Interviewer: The target is a bacterial DUF3764 domain-containing protein.

Target sequence: MAKFALIKFKINNDFHDWEQVFYSHQPLARQAGILELFHAKQADDPSSVAVLMTASSFDVFDDFMKNAAEEIASSGHILESTEVTMYEN

Starting binder sequence: LSLFERLIKEVIPDASDAVARKAYNEAKDYLRRLQEAGIPLTLNVLRVAFLRVVKSIMVAAGKSSRKDFKYAAEVFNDENIEKAAEEILND

This is the structural model for those sequences.
Amino acid sequence: MAKFALIKFKINNDFHDWEQVFYSHQPLARQAGILELFHAKQADDPSSVAVLMTASSFDVFDDFMKNAAEEIASSGHILESTEVTMYEN
Amino acid sequence: LSLFERLIKEVIPDASDAVARKAYNEAKDYLRRLQEAGIPLTLNVLRVAFLRVVKSIMVAAGKSSRKDFKYAAEVFNDENIEKAAEEILND
């Protein structure tokens, strides 16, 4: 059974600049067992971003987020704006 | 070389054979994980999987401009995605 995290947040920079940093971190995320399914800016508010990730357990998400908080903040992701919703299939 | 590896070298001309093979294996693992999650491998899902692998490598190689990403999407067109996916899934 796969686990999913829908992560919504605000960015303080241009979406392309945020996206470049996002891509730079993805190899490490994949090594940790996290697979990105999509990322997008909100059509009427490009400072609002959504990312959908899948992993084998919710602990994988928690461990990765703890270890990558500084890198996540450096991307332009405004940490205090983060909303995470967990799903499973 | 598989089609996926040739496409990697088209987008990143300086990529070594080892980099291209690693990208191939990452794409194969990506498709396997999608299948294990019960996500059907539609063309759009394949496009996401392949472009996520290739754009990660592009950023690491310093090829991350809007023009670079646009070119990668043009190289990974529908026909190439379908053929590369068929080859990977039969391997």

Designer: All structures and binding effects here are predictions, not measurements, and may be mistaken.

Interviewer: The first round changes binder serine 56 to asparagine. The serine touches target Pro27 and hydrogen-bonds to Arg30 and the Tyr23 backbone. Is that positive, negative or null for affinity?

Designer: Negative, the prediction says. No reliable bound arrangement emerges, so the cause is uncertain, though asparagine may not reproduce the serine's hydrogen bonds.

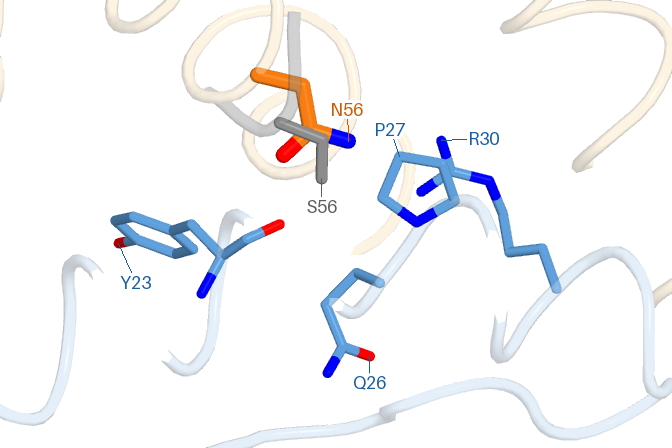
Binder serine 56 (gray) to asparagine (orange), with target Tyr23, Gln26, Pro27 and Arg30 in blue. Only one of the repeated predictions is pictured each time, with dashes for its possible hydrogen bonds; a bond that most other predictions lack is treated as absent in the text.

Interviewer: Binder Lys55 rests on target Tyr23. If lysine 55 to tryptophan were the only difference, would binding stay the same?

Designer: No, it is predicted to decrease. The binder cannot be placed with confidence. Perhaps a rigid double ring fits poorly where a flexible chain lay.

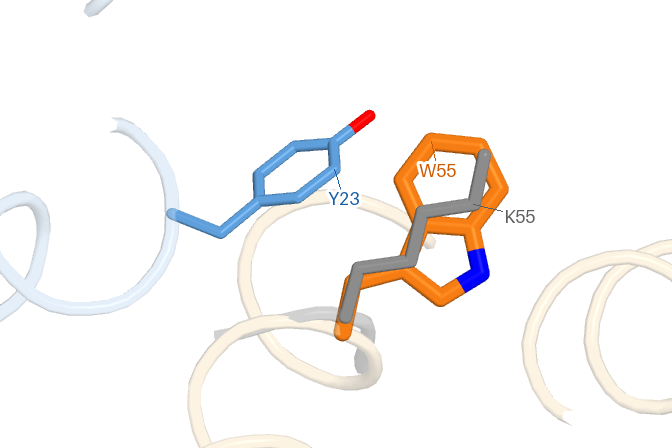
Binder lysine 55 to tryptophan, beside target Tyr23.

Interviewer: Binder Phe69 contacts target His16 and Tyr23. What does phenylalanine 69 to leucine do to affinity?

Designer: Reduces it, as modelled. The complex is too uncertain for its contacts to explain why.

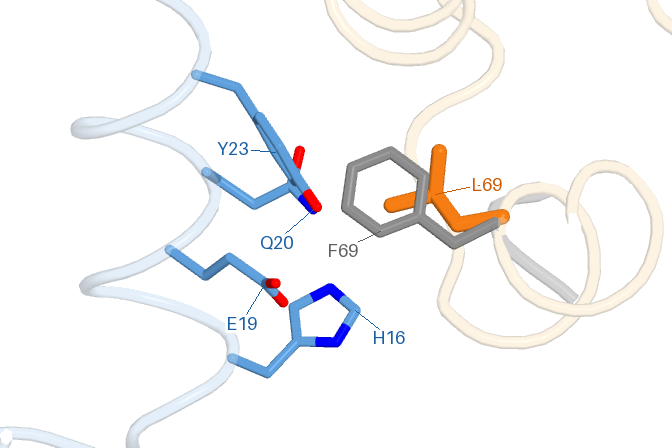
Binder phenylalanine 69 to leucine, with target His16, Glu19, Gln20 and Tyr23.

Interviewer: In a binder loop, Ser64 touches and hydrogen-bonds to target Gln20, while its backbone bonds to His16. How would you rate serine 64 to glutamine?

Designer: Negative for predicted affinity, so the starting design is still the baseline. There is no trustworthy pose, but glutamine may be too long here.

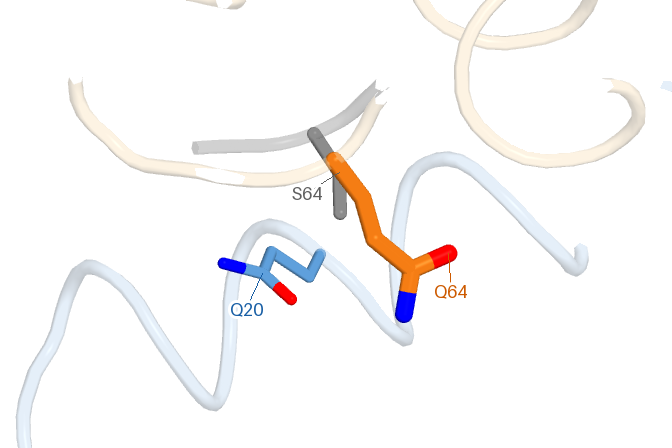
Binder serine 64 to glutamine, beside target Gln20.

Interviewer: Ala37, in the binder's second helix, makes a backbone hydrogen bond to target Asn89. Would binding be the same with only alanine 37 to leucine?

Designer: No, it is predicted to increase greatly, and this becomes the baseline. The leucine packs against target Ala2 and Ser56, while binder Ile39 shifts from target Leu37 to Thr54. The larger hydrophobic side chain probably covers surface that alanine cannot reach.

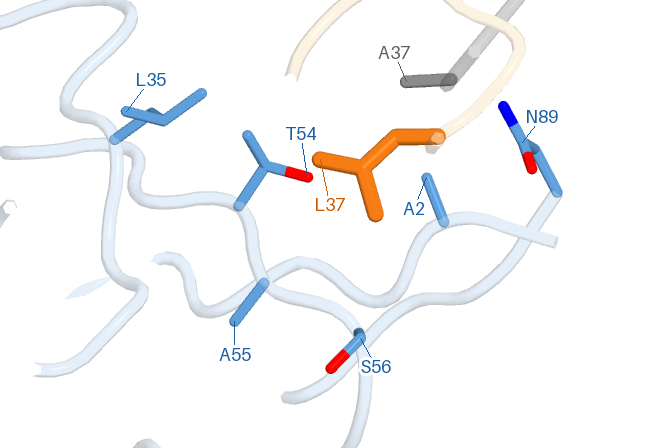
Binder alanine 37 to leucine, with target Ala2, Thr54, Ser56 and Asn89.

Interviewer: Back to binder Lys55, lying against target Tyr23. What does lysine 55 to arginine do to affinity?

Designer: Reduces it sharply in the prediction, leaving no dependable pose. The charge is unchanged, so this and the tryptophan result suggest that lysine's slim shape matters.

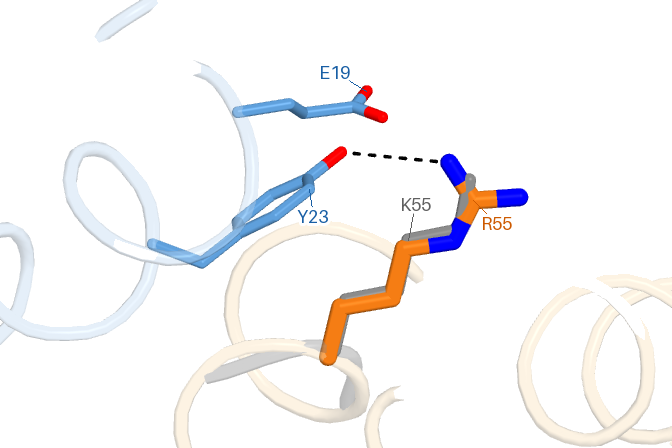
Binder lysine 55 to arginine, with target Glu19 and Tyr23.

Interviewer: Arg52, in the binder's third helix, touches target Tyr23 and forms a salt bridge with Glu36. Is arginine 52 to tyrosine positive, negative or null?

Designer: Positive for computed affinity, and the baseline now includes it. Tyrosine lies against target Tyr23, Gln26 and Arg30 and hydrogen-bonds to the Gln26 backbone. Binder Ile39 moves onto target Phe4, and binder Val48 meets target Glu36. The broader packing seems to outweigh losing the salt bridge and both hydrogen bonds from binder Ser56.

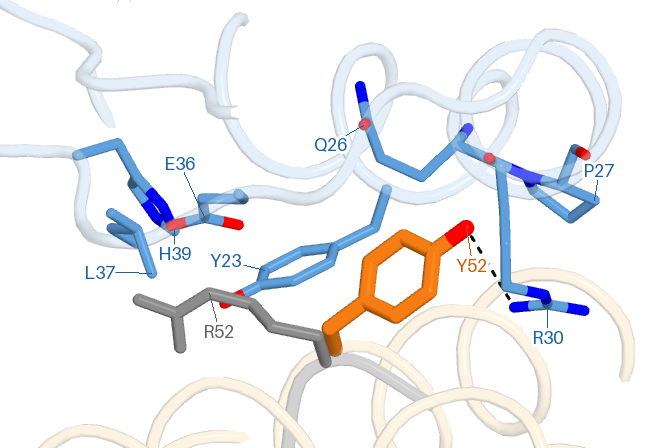
Binder arginine 52 to tyrosine, with target Tyr23, Gln26, Arg30 and Glu36.

Interviewer: Binder Glu26 lies against target Arg30 in a salt bridge. With glutamate 26 to arginine alone, would binding hold steady?

Designer: No, a large drop is predicted. Two positive charges now sit close together, and binder Tyr30 and Tyr52 both lose their packing on target Arg30. Repulsion is the likely cause.

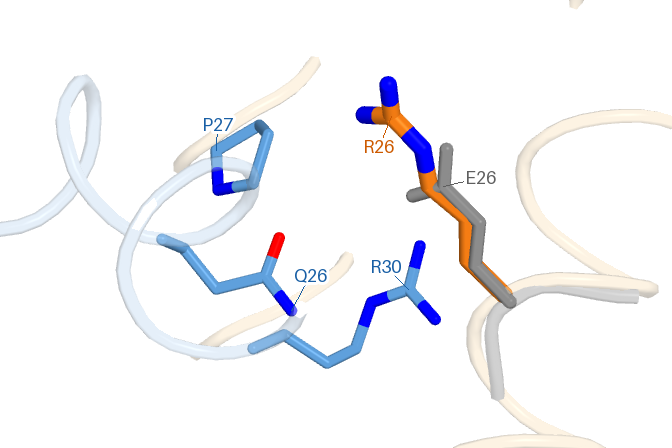
Binder glutamate 26 to arginine, with target Gln26, Pro27 and Arg30.

Interviewer: Binder Ile39 sits in a loop, against target Phe4. What does isoleucine 39 to valine do to affinity?

Designer: Reduces it greatly, as computed. Valine only grazes target Ala2, Leu37 and Thr54. Being one carbon smaller, it apparently cannot reach Phe4.

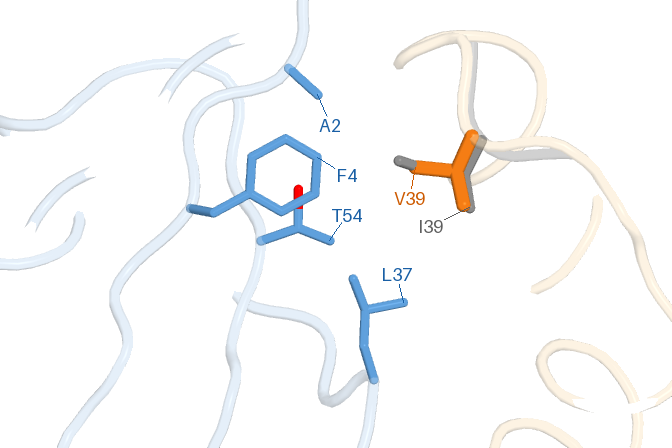
Binder isoleucine 39 to valine, with target Ala2, Phe4, Leu37 and Thr54.

Interviewer: Binder Ser64 still bonds to target His16 and Gln20. Rate serine 64 to tyrosine for affinity.

Designer: Negative, by the prediction. The backbone bond to His16 survives and tyrosine touches Gln20, but the hydrogen bond to Gln20 goes. The ring probably holds its hydroxyl too far out.

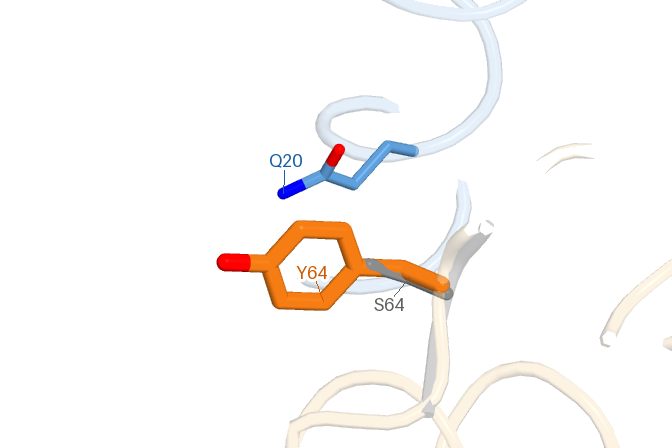
Binder serine 64 to tyrosine, beside target Gln20.

Interviewer: Binder Val59 touches target Ser24. If valine 59 to leucine were the sole change, would binding match the baseline?

Designer: No, it is expected to fall steeply. Leucine meets target Gln20 and Tyr23 instead. Binder Arg66 loses its backbone bond to target His16, and binder Arg33 comes off target Leu35. The extra bulk may nudge the binder out of position.

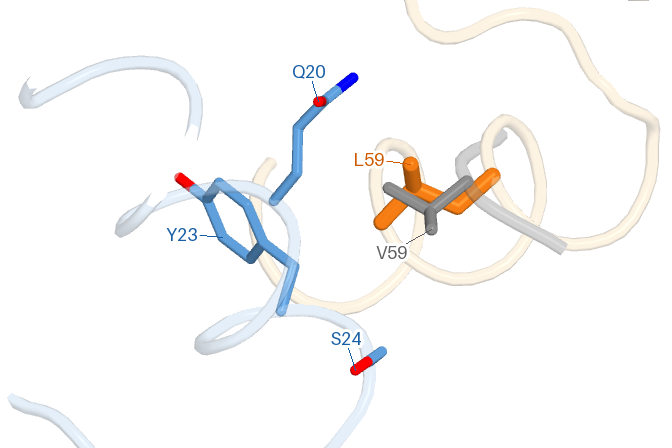
Binder valine 59 to leucine, with target Gln20, Tyr23 and Ser24.

Interviewer: Take binder Ser64 again, with its bonds to target His16 and Gln20. What does serine 64 to asparagine do to affinity?

Designer: Raises it, in the prediction, and the change joins the baseline. Both bonds remain, while binder Val48 gains contact with target Phe38 and binder Val59 with target Gln20. A short polar side chain seems to suit this loop, and the gain may come from that packing elsewhere.

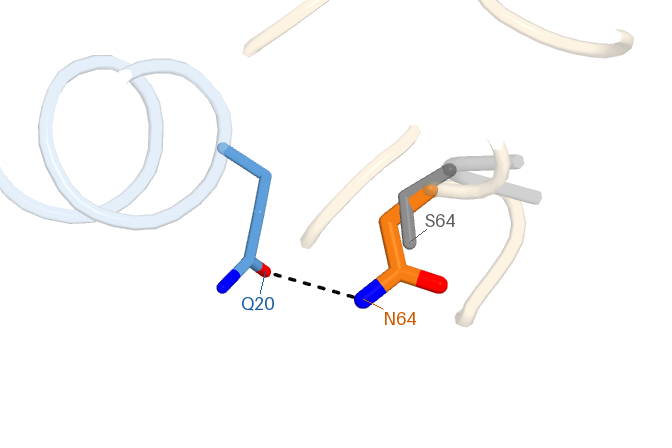
Binder serine 64 to asparagine, beside target Gln20.

Interviewer: Binder Tyr52 now touches target Gln26, Arg30 and Glu36, hydrogen-bonding to Gln26. Is the reversal, tyrosine 52 to arginine, positive, negative or null?

Designer: Strongly negative for modelled affinity. The salt bridge to Glu36 returns, but binder Ile39 leaves target Phe4, and binder Val48 leaves target Glu36 and Phe38. Accommodating the long arginine seems to cost more than its charge earns.

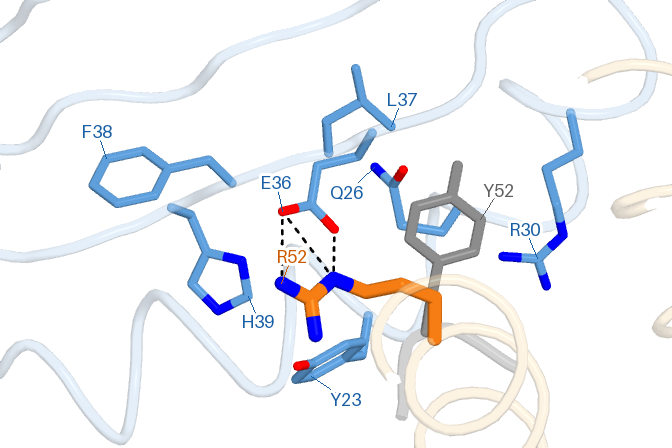
Binder tyrosine 52 to arginine, with target Tyr23, Gln26, Arg30, Glu36 and Phe38.

Interviewer: So binder Tyr52 stays against target Gln26, Arg30 and Glu36. Would tyrosine 52 to asparagine, on its own, leave binding the same?

Designer: No, a large increase is predicted, making this the baseline. Asparagine hydrogen-bonds to all three and still packs against Gln26, while binder Val59 gains contact with target Tyr23. Its compact amide both donates and accepts hydrogen bonds, which probably suits this polar patch of mixed charge.

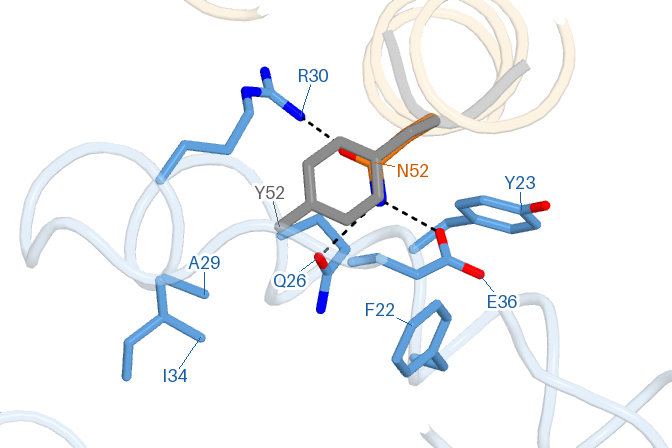
Binder tyrosine 52 to asparagine, with target Tyr23, Gln26, Arg30 and Glu36.

Interviewer: Binder Leu51 only brushes target Tyr23. What does leucine 51 to phenylalanine do to affinity?

Designer: Leaves it about the same, as modelled, so leucine stays. The ring hardly reaches Tyr23 either, suggesting that this position is peripheral.

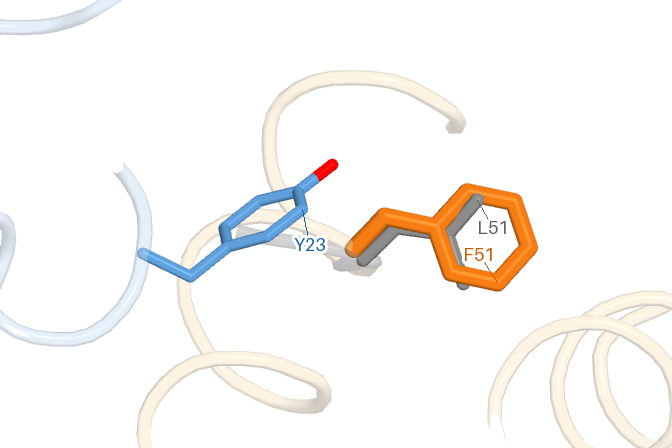
Binder leucine 51 to phenylalanine, beside target Tyr23.

Interviewer: Binder Ser56 now just rests on target Pro27. How do you rate serine 56 to methionine?

Designer: Roughly null for predicted affinity, and it is not kept. Methionine touches target Gln26 and Pro27, but binder Glu26 loses its salt bridge to target Arg30. Gain and loss may cancel.

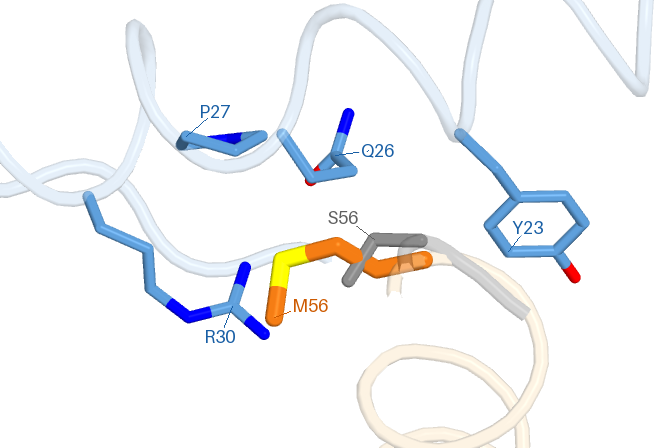
Binder serine 56 to methionine, with target Tyr23, Gln26, Pro27 and Arg30.

Interviewer: Binder Phe69 lies against target His16, Glu19, Gln20 and Tyr23. If phenylalanine 69 to asparagine were the only difference, would binding remain the same?

Designer: Yes, approximately, in the prediction, so the baseline stands. Asparagine hydrogen-bonds to target Gln20, while binder Asn64 loses its bond to that residue and binder Arg66 its backbone bond to target His16. The contacts do not explain why removing the ring costs so little.

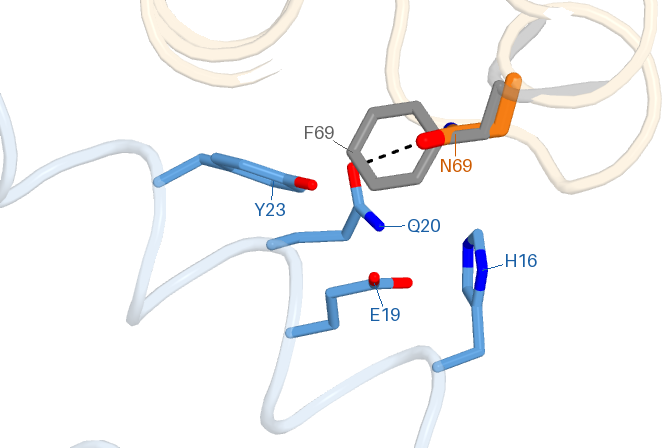
Binder phenylalanine 69 to asparagine, with target His16, Glu19, Gln20 and Tyr23.

Interviewer: Which design ranks highest overall?

Designer: The one carrying alanine 37 to leucine, arginine 52 to asparagine and serine 64 to asparagine. It is predicted to bind far better than the start, with a confidently modelled interface.

Its sequence: LSLFERLIKEVIPDASDAVARKAYNEAKDYLRRLQELGIPLTLNVLRVAFLNVVKSIMVAAGKNSRKDFKYAAEVFNDENIEKAAEEILND

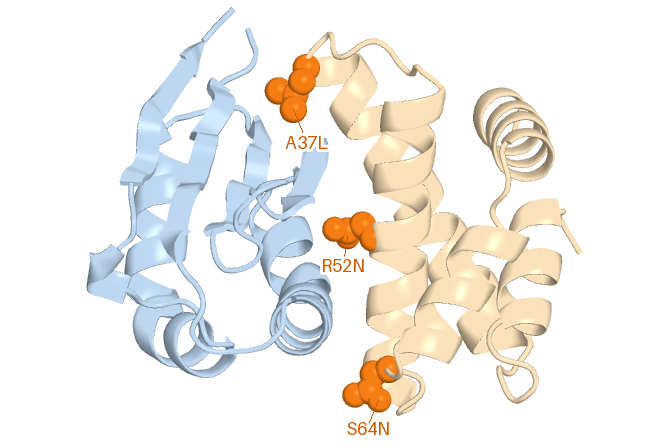
The whole complex, with the target pale blue, the binder pale orange and the side chains that differ from the start as orange spheres.

Interviewer: What does this target want from a binder?

Designer: The predictions favor hydrophobic side chains with enough reach at binder positions 37 and 39: leucine against target Ala2, Ala55 and Ser56, and isoleucine against target Phe4. They favor compact hydrogen-bonding groups at 52 and 64, with asparagine the best tried at each, one facing target Gln26, Arg30 and Glu36 and the other His16 and Gln20.

They also favor keeping binder Glu26 opposite target Arg30, and binder Lys55 and Val59 against target Tyr23. Binder Tyr30, Arg33 and Leu34 cover target Leu35, and binder Arg66 pairs with target Asp14, though no round varies these.

On the binder, the predictions argue against a positive charge at 26, valine at 39, arginine at 52, bulkier residues at 55 or 59, and long ones at 64. Positions 51, 56 and 69 each tolerate a substitution without gain, but asparagine at 56 and leucine at 69 fare worse in the starting design, so tolerance there may depend on both the side chain and the surrounding interface.